The target was a TetR/AcrR family transcriptional regulator from Streptomycetaceae: METVSNPSLPALRGNVLAVDLLRACVRHDADDVRDLLGELNTAMRRLTDPAGGVALYHHAKYRAEEMFADAVEALGCRPGDTAALPTTTVAVEVVVTMGRVMMPADVAAALRAFADGDFGLISNLDGLNRMAAVSLATAAAERAAASPEAVLEKLDRLRSAFSS

The starting design was a 77-residue minibinder: MEELDELEEELKERLENTDDDFLELEFSYLIYDIKRYKKRPGFYPGKTPEQLKRSVERELESLMEFWEEVKRYRESQ

Predicted structure:
Amino acid sequence: METVSNPSLPALRGNVLAVDLLRACVRHDADDVRDLLGELNTAMRRLTDPAGGVALYHHAKYRAEEMFADAVEALGCRPGDTAALPTTTVAVEVVVTMGRVMMPADVAAALRAFADGDFGLISNLDGLNRMAAVSLATAAAERAAASPEAVLEKLDRLRSAFSS
Amino acid sequence: MEELDELEEELKERLENTDDDFLELEFSYLIYDIKRYKKRPGFYPGKTPEQLKRSVERELESLMEFWEEVKRYRESQ
């Protein structure tokens, strides 16, 4: 069976950006999160290569969502039930990181919910705001199960699969 | 779920009726989102079928607005 291993350069770059975004979230590096979201926004809006931009955006989105689903299942939770995530310290870290990224108005509502341990607001976000929130929740789920160093090593291995 | 099936079929019709590379790709990804949700809803945390439908519709609207920018750019070249 053939797997998707190198569909196009924009798709591979989208996967790399998604892994780097999660890596930035694990490190609580709000500036890097902001810079990576800016790169995604710029890349997806490129007028000289709009098809490449769309491919890049969607593959980044799919990768972020796959990493979230896998992380939550590893905790023994259903991926669609974000309320089951371990929440207290993690929710505080997510709220702090999201607030430092200076996201659009929907972020304020998400930050309040995350502080209360309610990740249900992810379902109401779209686009780059959702990708950021999903990545922060994924970082929280990964760190609930492993040290930051172990998570970063795992992400480095995953990233190498998409580097060309 | 019935609403997602209707949206999926509408997007397939749009895909069949377009001759532009960007639109073909855009519609293909939106169709893939619906199929992906049906296979594993957990990829779309907390979304019901109705919420996914609205998310796909909003994404389509945003991409169609960008398509208008692309057309204007191409005309200015």

The site ran along the target from a largely nonpolar patch (L47, P50, A51, V54), past H58, K61 and Y62, to an acidic stretch (E65, E66, D70, E73), with S123, D126 and R130 to one side. The binder met it with helix 2, helix 3 and the loop between them. All structures and binding changes here were computed, not measured. Each round changed the parent sequence, meaning the best binder so far.

The first round made Y32S in helix 2, and predicted affinity fell sharply. The tyrosine had rested against target Y62, whereas the serine variant could not be placed reliably on the target. Serine was probably too small to replace the contact between two aromatic rings.

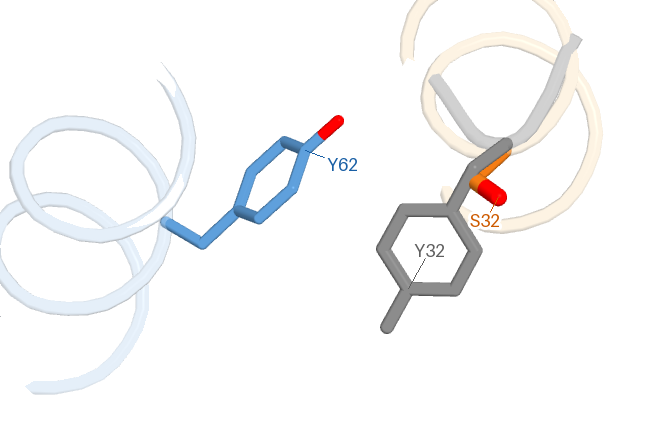
Y32S beside target Y62, overlaid on the parent's pose, with the old side chain gray, the new one orange and target residues blue. The close-ups each come from a single predicted structure, whose polar contacts are dashed; some don't hold up in repeat predictions, and the text doesn't count them.

R36Q, a helical turn further on, ranked higher and was carried forward. Arginine had packed against target Y62, hydrogen-bonded to its backbone and paired with target E65, while glutamine held no lasting contact. However, binder P45 and K47 gained hydrogen bonds to target R130 and L125, respectively. The shorter side chain may have let the loop settle better.

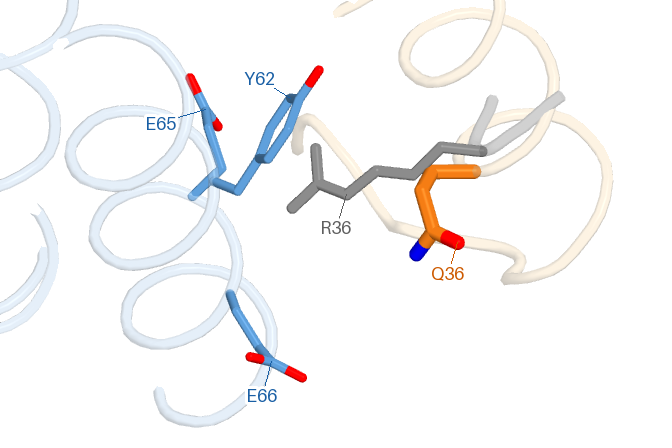
R36Q with target Y62, E65 and E66.

Next came E26Y, Y29H and Y44E, which together were computed to be strongly unfavorable. Y29 in helix 2 had spanned target V54, A55, H58, H59 and Y62, but histidine reached only H58 and H59. Position 26 lost its hydrogen bond to target H58, and E44 in the loop paired with target K61 at the price of lying near the like charge of E65. Any of these could have contributed.

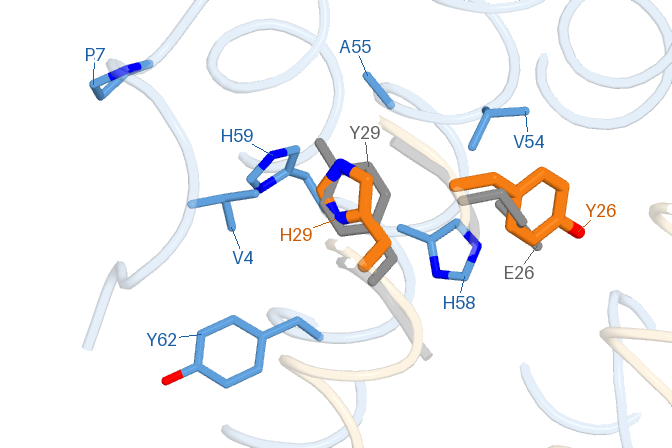
Y29H and E26Y near target V54, H58, H59 and Y62.

With F22Y, D33N, K47R and S55E, predicted affinity dropped steeply. The binder shifted, and neutral N33 gave up the salt bridge to target K61, although E55 formed one. In the loop, R47 lost lysine's bonds to target S123, L125 and D126 while staying near positively charged R130. The result suggested that preserving a charge need not preserve its interactions.

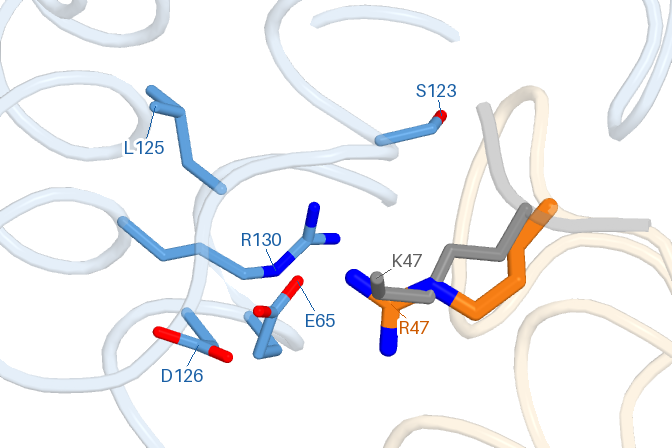
K47R among target S123, L125, D126 and R130.

Y29W alone ranked far lower, and no dependable binding arrangement emerged. Tyrosine had fitted among several target side chains while hydrogen-bonding to target H59. Since a larger ring did not serve in its place, the position appeared to depend on shape and hydrogen bonding as well as aromatic character.

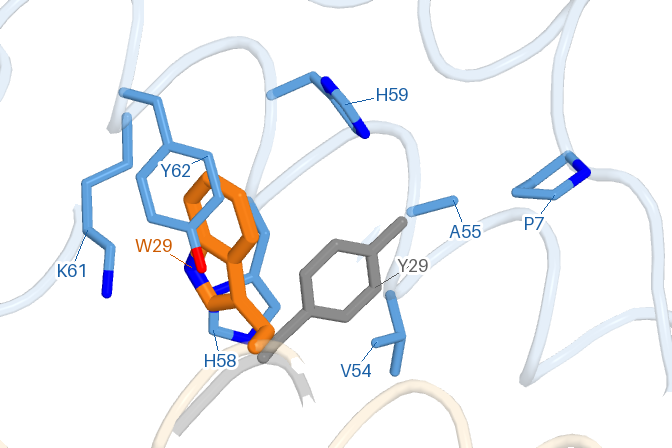
Y29W overlaid on the parent's pose, near target V54, H58, H59 and Y62.

In helix 3, V70P was expected to hurt badly. Valine's nonpolar contact with target P50 disappeared. Proline also lacks the backbone NH that a helix needs for hydrogen bonding, so it may have distorted this part of the binder.

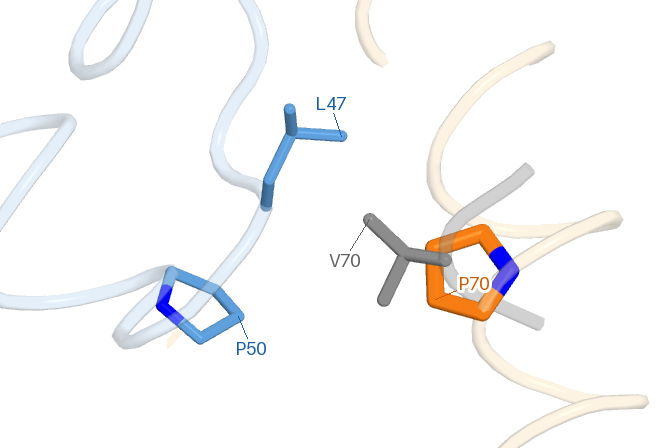
V70P with target L47 and P50.

The combination of T18S, E26L and F43I came out ahead in the prediction and became the parent sequence. In the loop, isoleucine packed against target Y62 and E66, where phenylalanine had met E65 and E66. Position 18 remained out of contact, and L26 let go of target V54 and H58. Those contacts were evidently dispensable here, but the source of the gain was unclear.

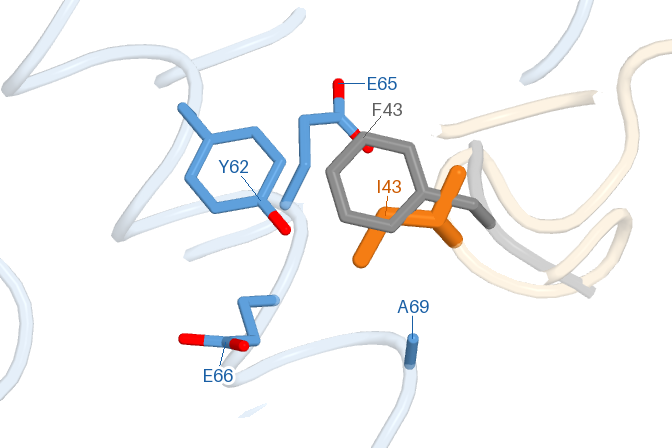
F43I with target Y62, E65, E66 and A69.

The following round combined Y44M, R58I, E59R and Y73F, and ranked lower. Helix 3 lost two salt bridges: I58 could not pair with target D126, and R59 now set a positive charge beside target K61. This plausibly outweighed the new packing of M44 against target S123 and R130. F73 kept tyrosine's contacts with target L47 and T48.

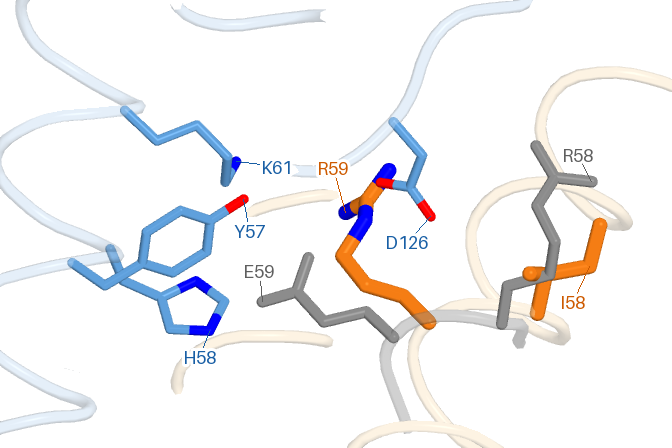
E59R and R58I near target K61 and D126.

Predicted affinity fell a long way with Y29R, G42D, F66L and Y73N, and the binder's placement became uncertain. Y29 had lain across target A55, H58 and H59, while F66 and Y73 had covered the area around target L47. Removing three rings at once probably cost much of the packing, though their separate shares were unknown.

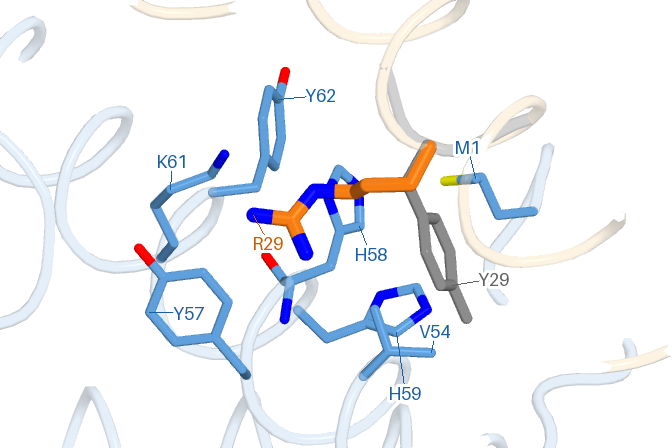
Y29R overlaid on the parent's pose, near target H58, H59 and Y62.

Y32N, Y44V, E59P and R74L likewise came out far behind in the prediction, with no trustworthy model of the complex. The set removed the ring facing target Y62 and put a proline into helix 3, replacing the glutamate that had paired with target K61. Either was a plausible cause.

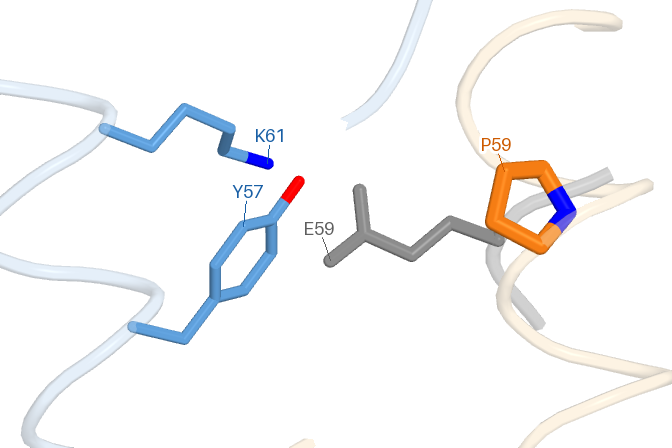
E59P overlaid on the parent's pose, beside target Y57 and K61.

When G42A, Q51E, L52Q and R58K were made together, predicted affinity rose, and all four were kept. Glycine had only grazed the target, whereas alanine's methyl group packed against target A69 and E73. K58 retained the salt bridge to target D126, and positions 51 and 52 made little or no contact. Binder Q36 and R40 also gained bonds to target E66, although Y29 lost its bond to target H59. A closer-fitting loop was a reasonable explanation, but no change was isolated.

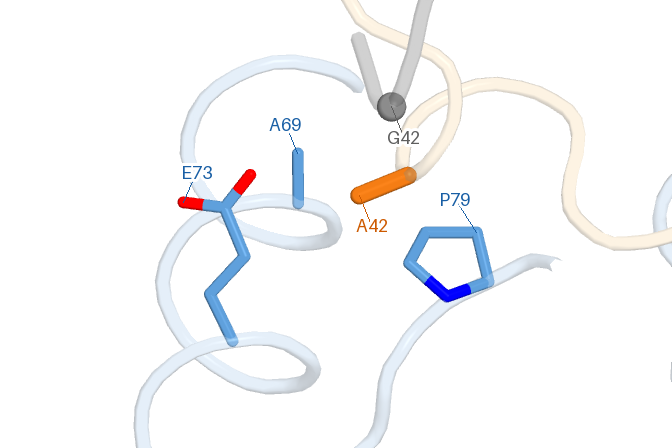
G42A with target A69, E73 and P79.

Y32L, Y44T, P45T and E51T were computed to be highly unfavorable. The binder adopted a different pose, in which none of the four residues held on to the target. Previously, Y32 had touched target V4 and Y62, Y44 had leaned on target R130, and P45 had packed against target F68 and F119. Both ring contacts and proline's rigidity may have been missed.

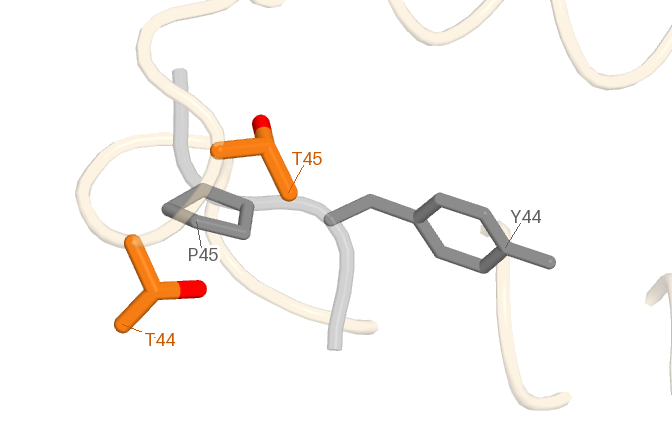
P45T and Y44T, with the old binder overlaid on the new pose and no target residue close enough to draw.

F22W, in helix 2, ranked lower. Tryptophan kept the packing against target P50 and V54, reached A51 and hydrogen-bonded to the backbone of P50. Further along, however, binder Q36 and R40 lost their bonds to target E66. The bulkier ring may have improved its own surroundings at the expense of the overall fit.

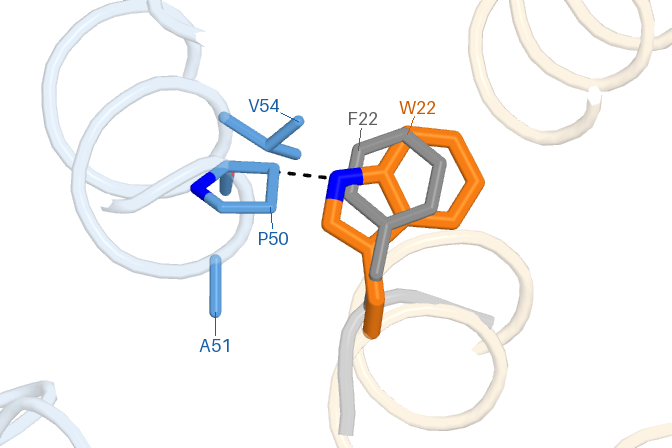
F22W with target P50, A51 and V54.

The set Y32R, Y44R, K47R and L63D was expected to hurt severely, and it yielded no credible pose. Two packing tyrosines were gone, and R44 brought a positive charge to a position that had rested on target R130. Repulsion there could have compounded the loss of the ring at position 32.

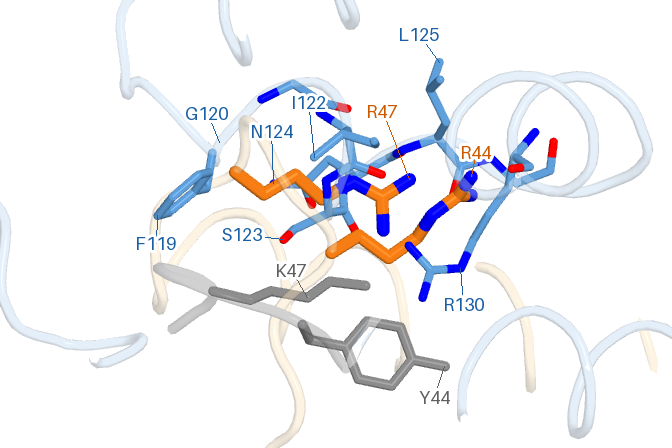
Y44R and K47R overlaid on the parent's pose, near target S123, D126 and R130.

I43V left predicted affinity essentially unchanged, and the parent sequence stayed. Like isoleucine, valine packed against target E65 and made a backbone hydrogen bond to target R130. The extra carbon of isoleucine apparently added little.

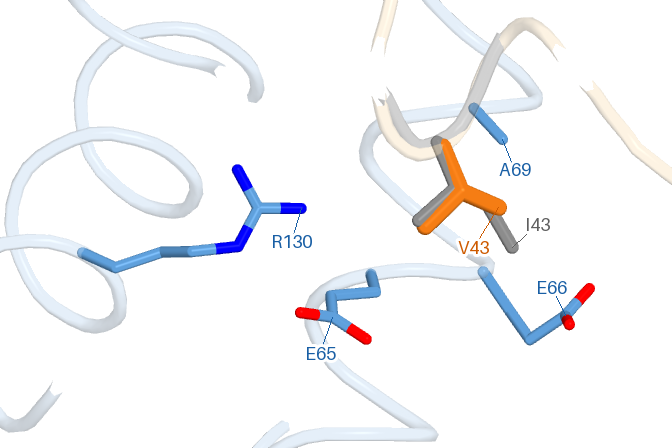
I43V with target E65, E66, A69 and R130.

Y29I, G46Y and E69M together ranked much lower. Isoleucine touched only target H58, where tyrosine had also reached V4, V54, A55 and Y62. Y46 found new packing against target D118, F119 and G120, but its loop neighbors I43 and P45 lost contacts. The new ring seemingly could not make up for these losses.

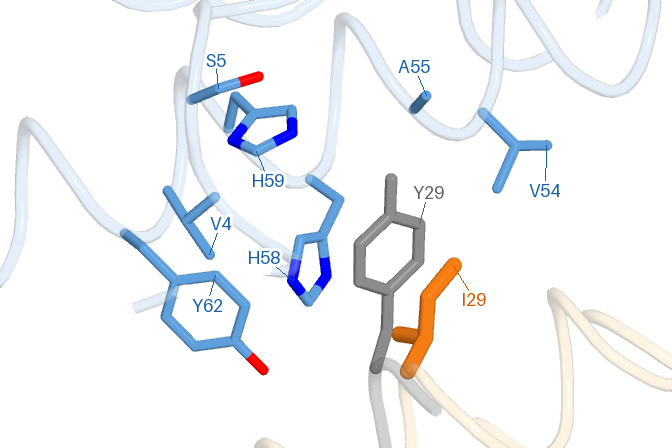
Y29I near target V4, V54, A55, H58 and Y62.

After the single loop change P41T, predicted affinity fell markedly. Proline's contact with target P79 vanished, the binder moved, and neighboring R40 lost its salt bridges to target D70 and E73. Proline restricts the backbone, and it had probably helped aim the arginine at these acids.

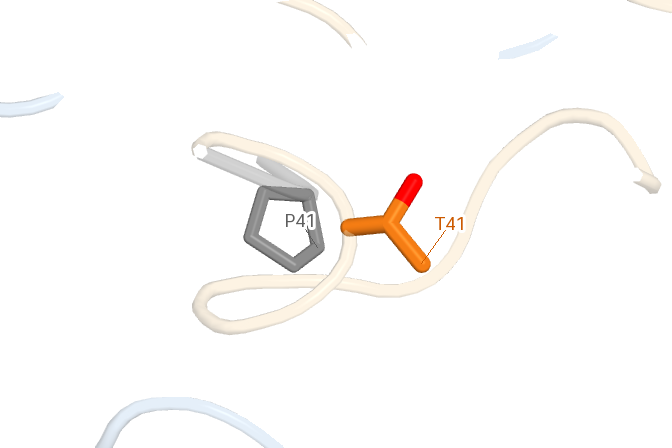
P41T, with the old binder overlaid on the new pose and no target residue close enough to draw.

Y32I, R40N and A42F came out well behind in the prediction. Neutral, shorter asparagine lost arginine's salt bridges to target E66, D70 and E73, and I32 kept target Y62 but lost V4. F42 extended its packing to target R78 and P79, which apparently did not compensate.

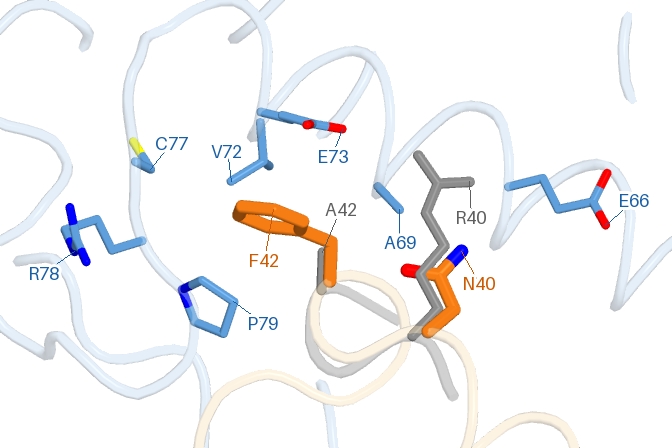
A42F and R40N near target E66, A69, E73 and P79.

The best design carried T18S, E26L, R36Q, G42A, F43I, Q51E, L52Q and R58K. It ranked far higher than the start and had a confidently predicted interface: MEELDELEEELKERLENSDDDFLELLFSYLIYDIKQYKKRPAIYPGKTPEEQKRSVEKELESLMEFWEEVKRYRESQ

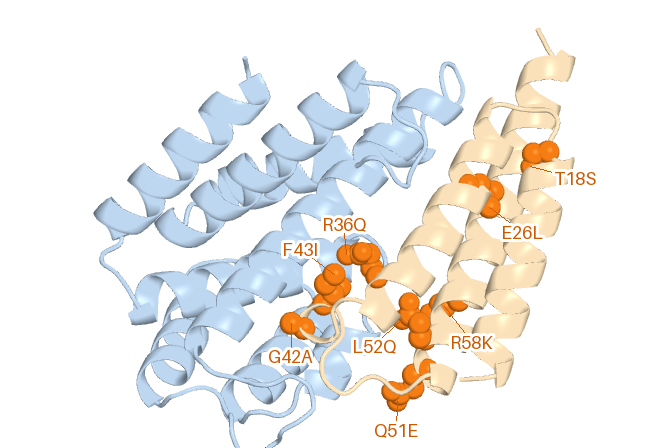
The final complex, with the target pale blue, the binder pale orange and the side chains that differ from the start as orange spheres.

For this target, the predictions favored tyrosines at binder positions 29 and 32, packed around target H58 and Y62. Every variant replacing either ranked far lower, although only Y29W and Y32S were tested alone. The target's nonpolar patch was covered by binder F22, L25, F66, V70 and Y73, with phenylalanine preferred to tryptophan at 22.

In the binder's loop, the favored design had R40 facing the target's acidic stretch, proline at 41 and 45, alanine at 42 and a branched nonpolar residue at 43. Just before the loop, glutamine was preferred to arginine at 36. Complementary charges completed the modelled interface, with binder D33 opposite target K61 and binder K58 opposite target D126. The predictions argued against proline in helix 3 and, less directly, against breaking these charge pairs or adding bulk that gained local contacts while disturbing others.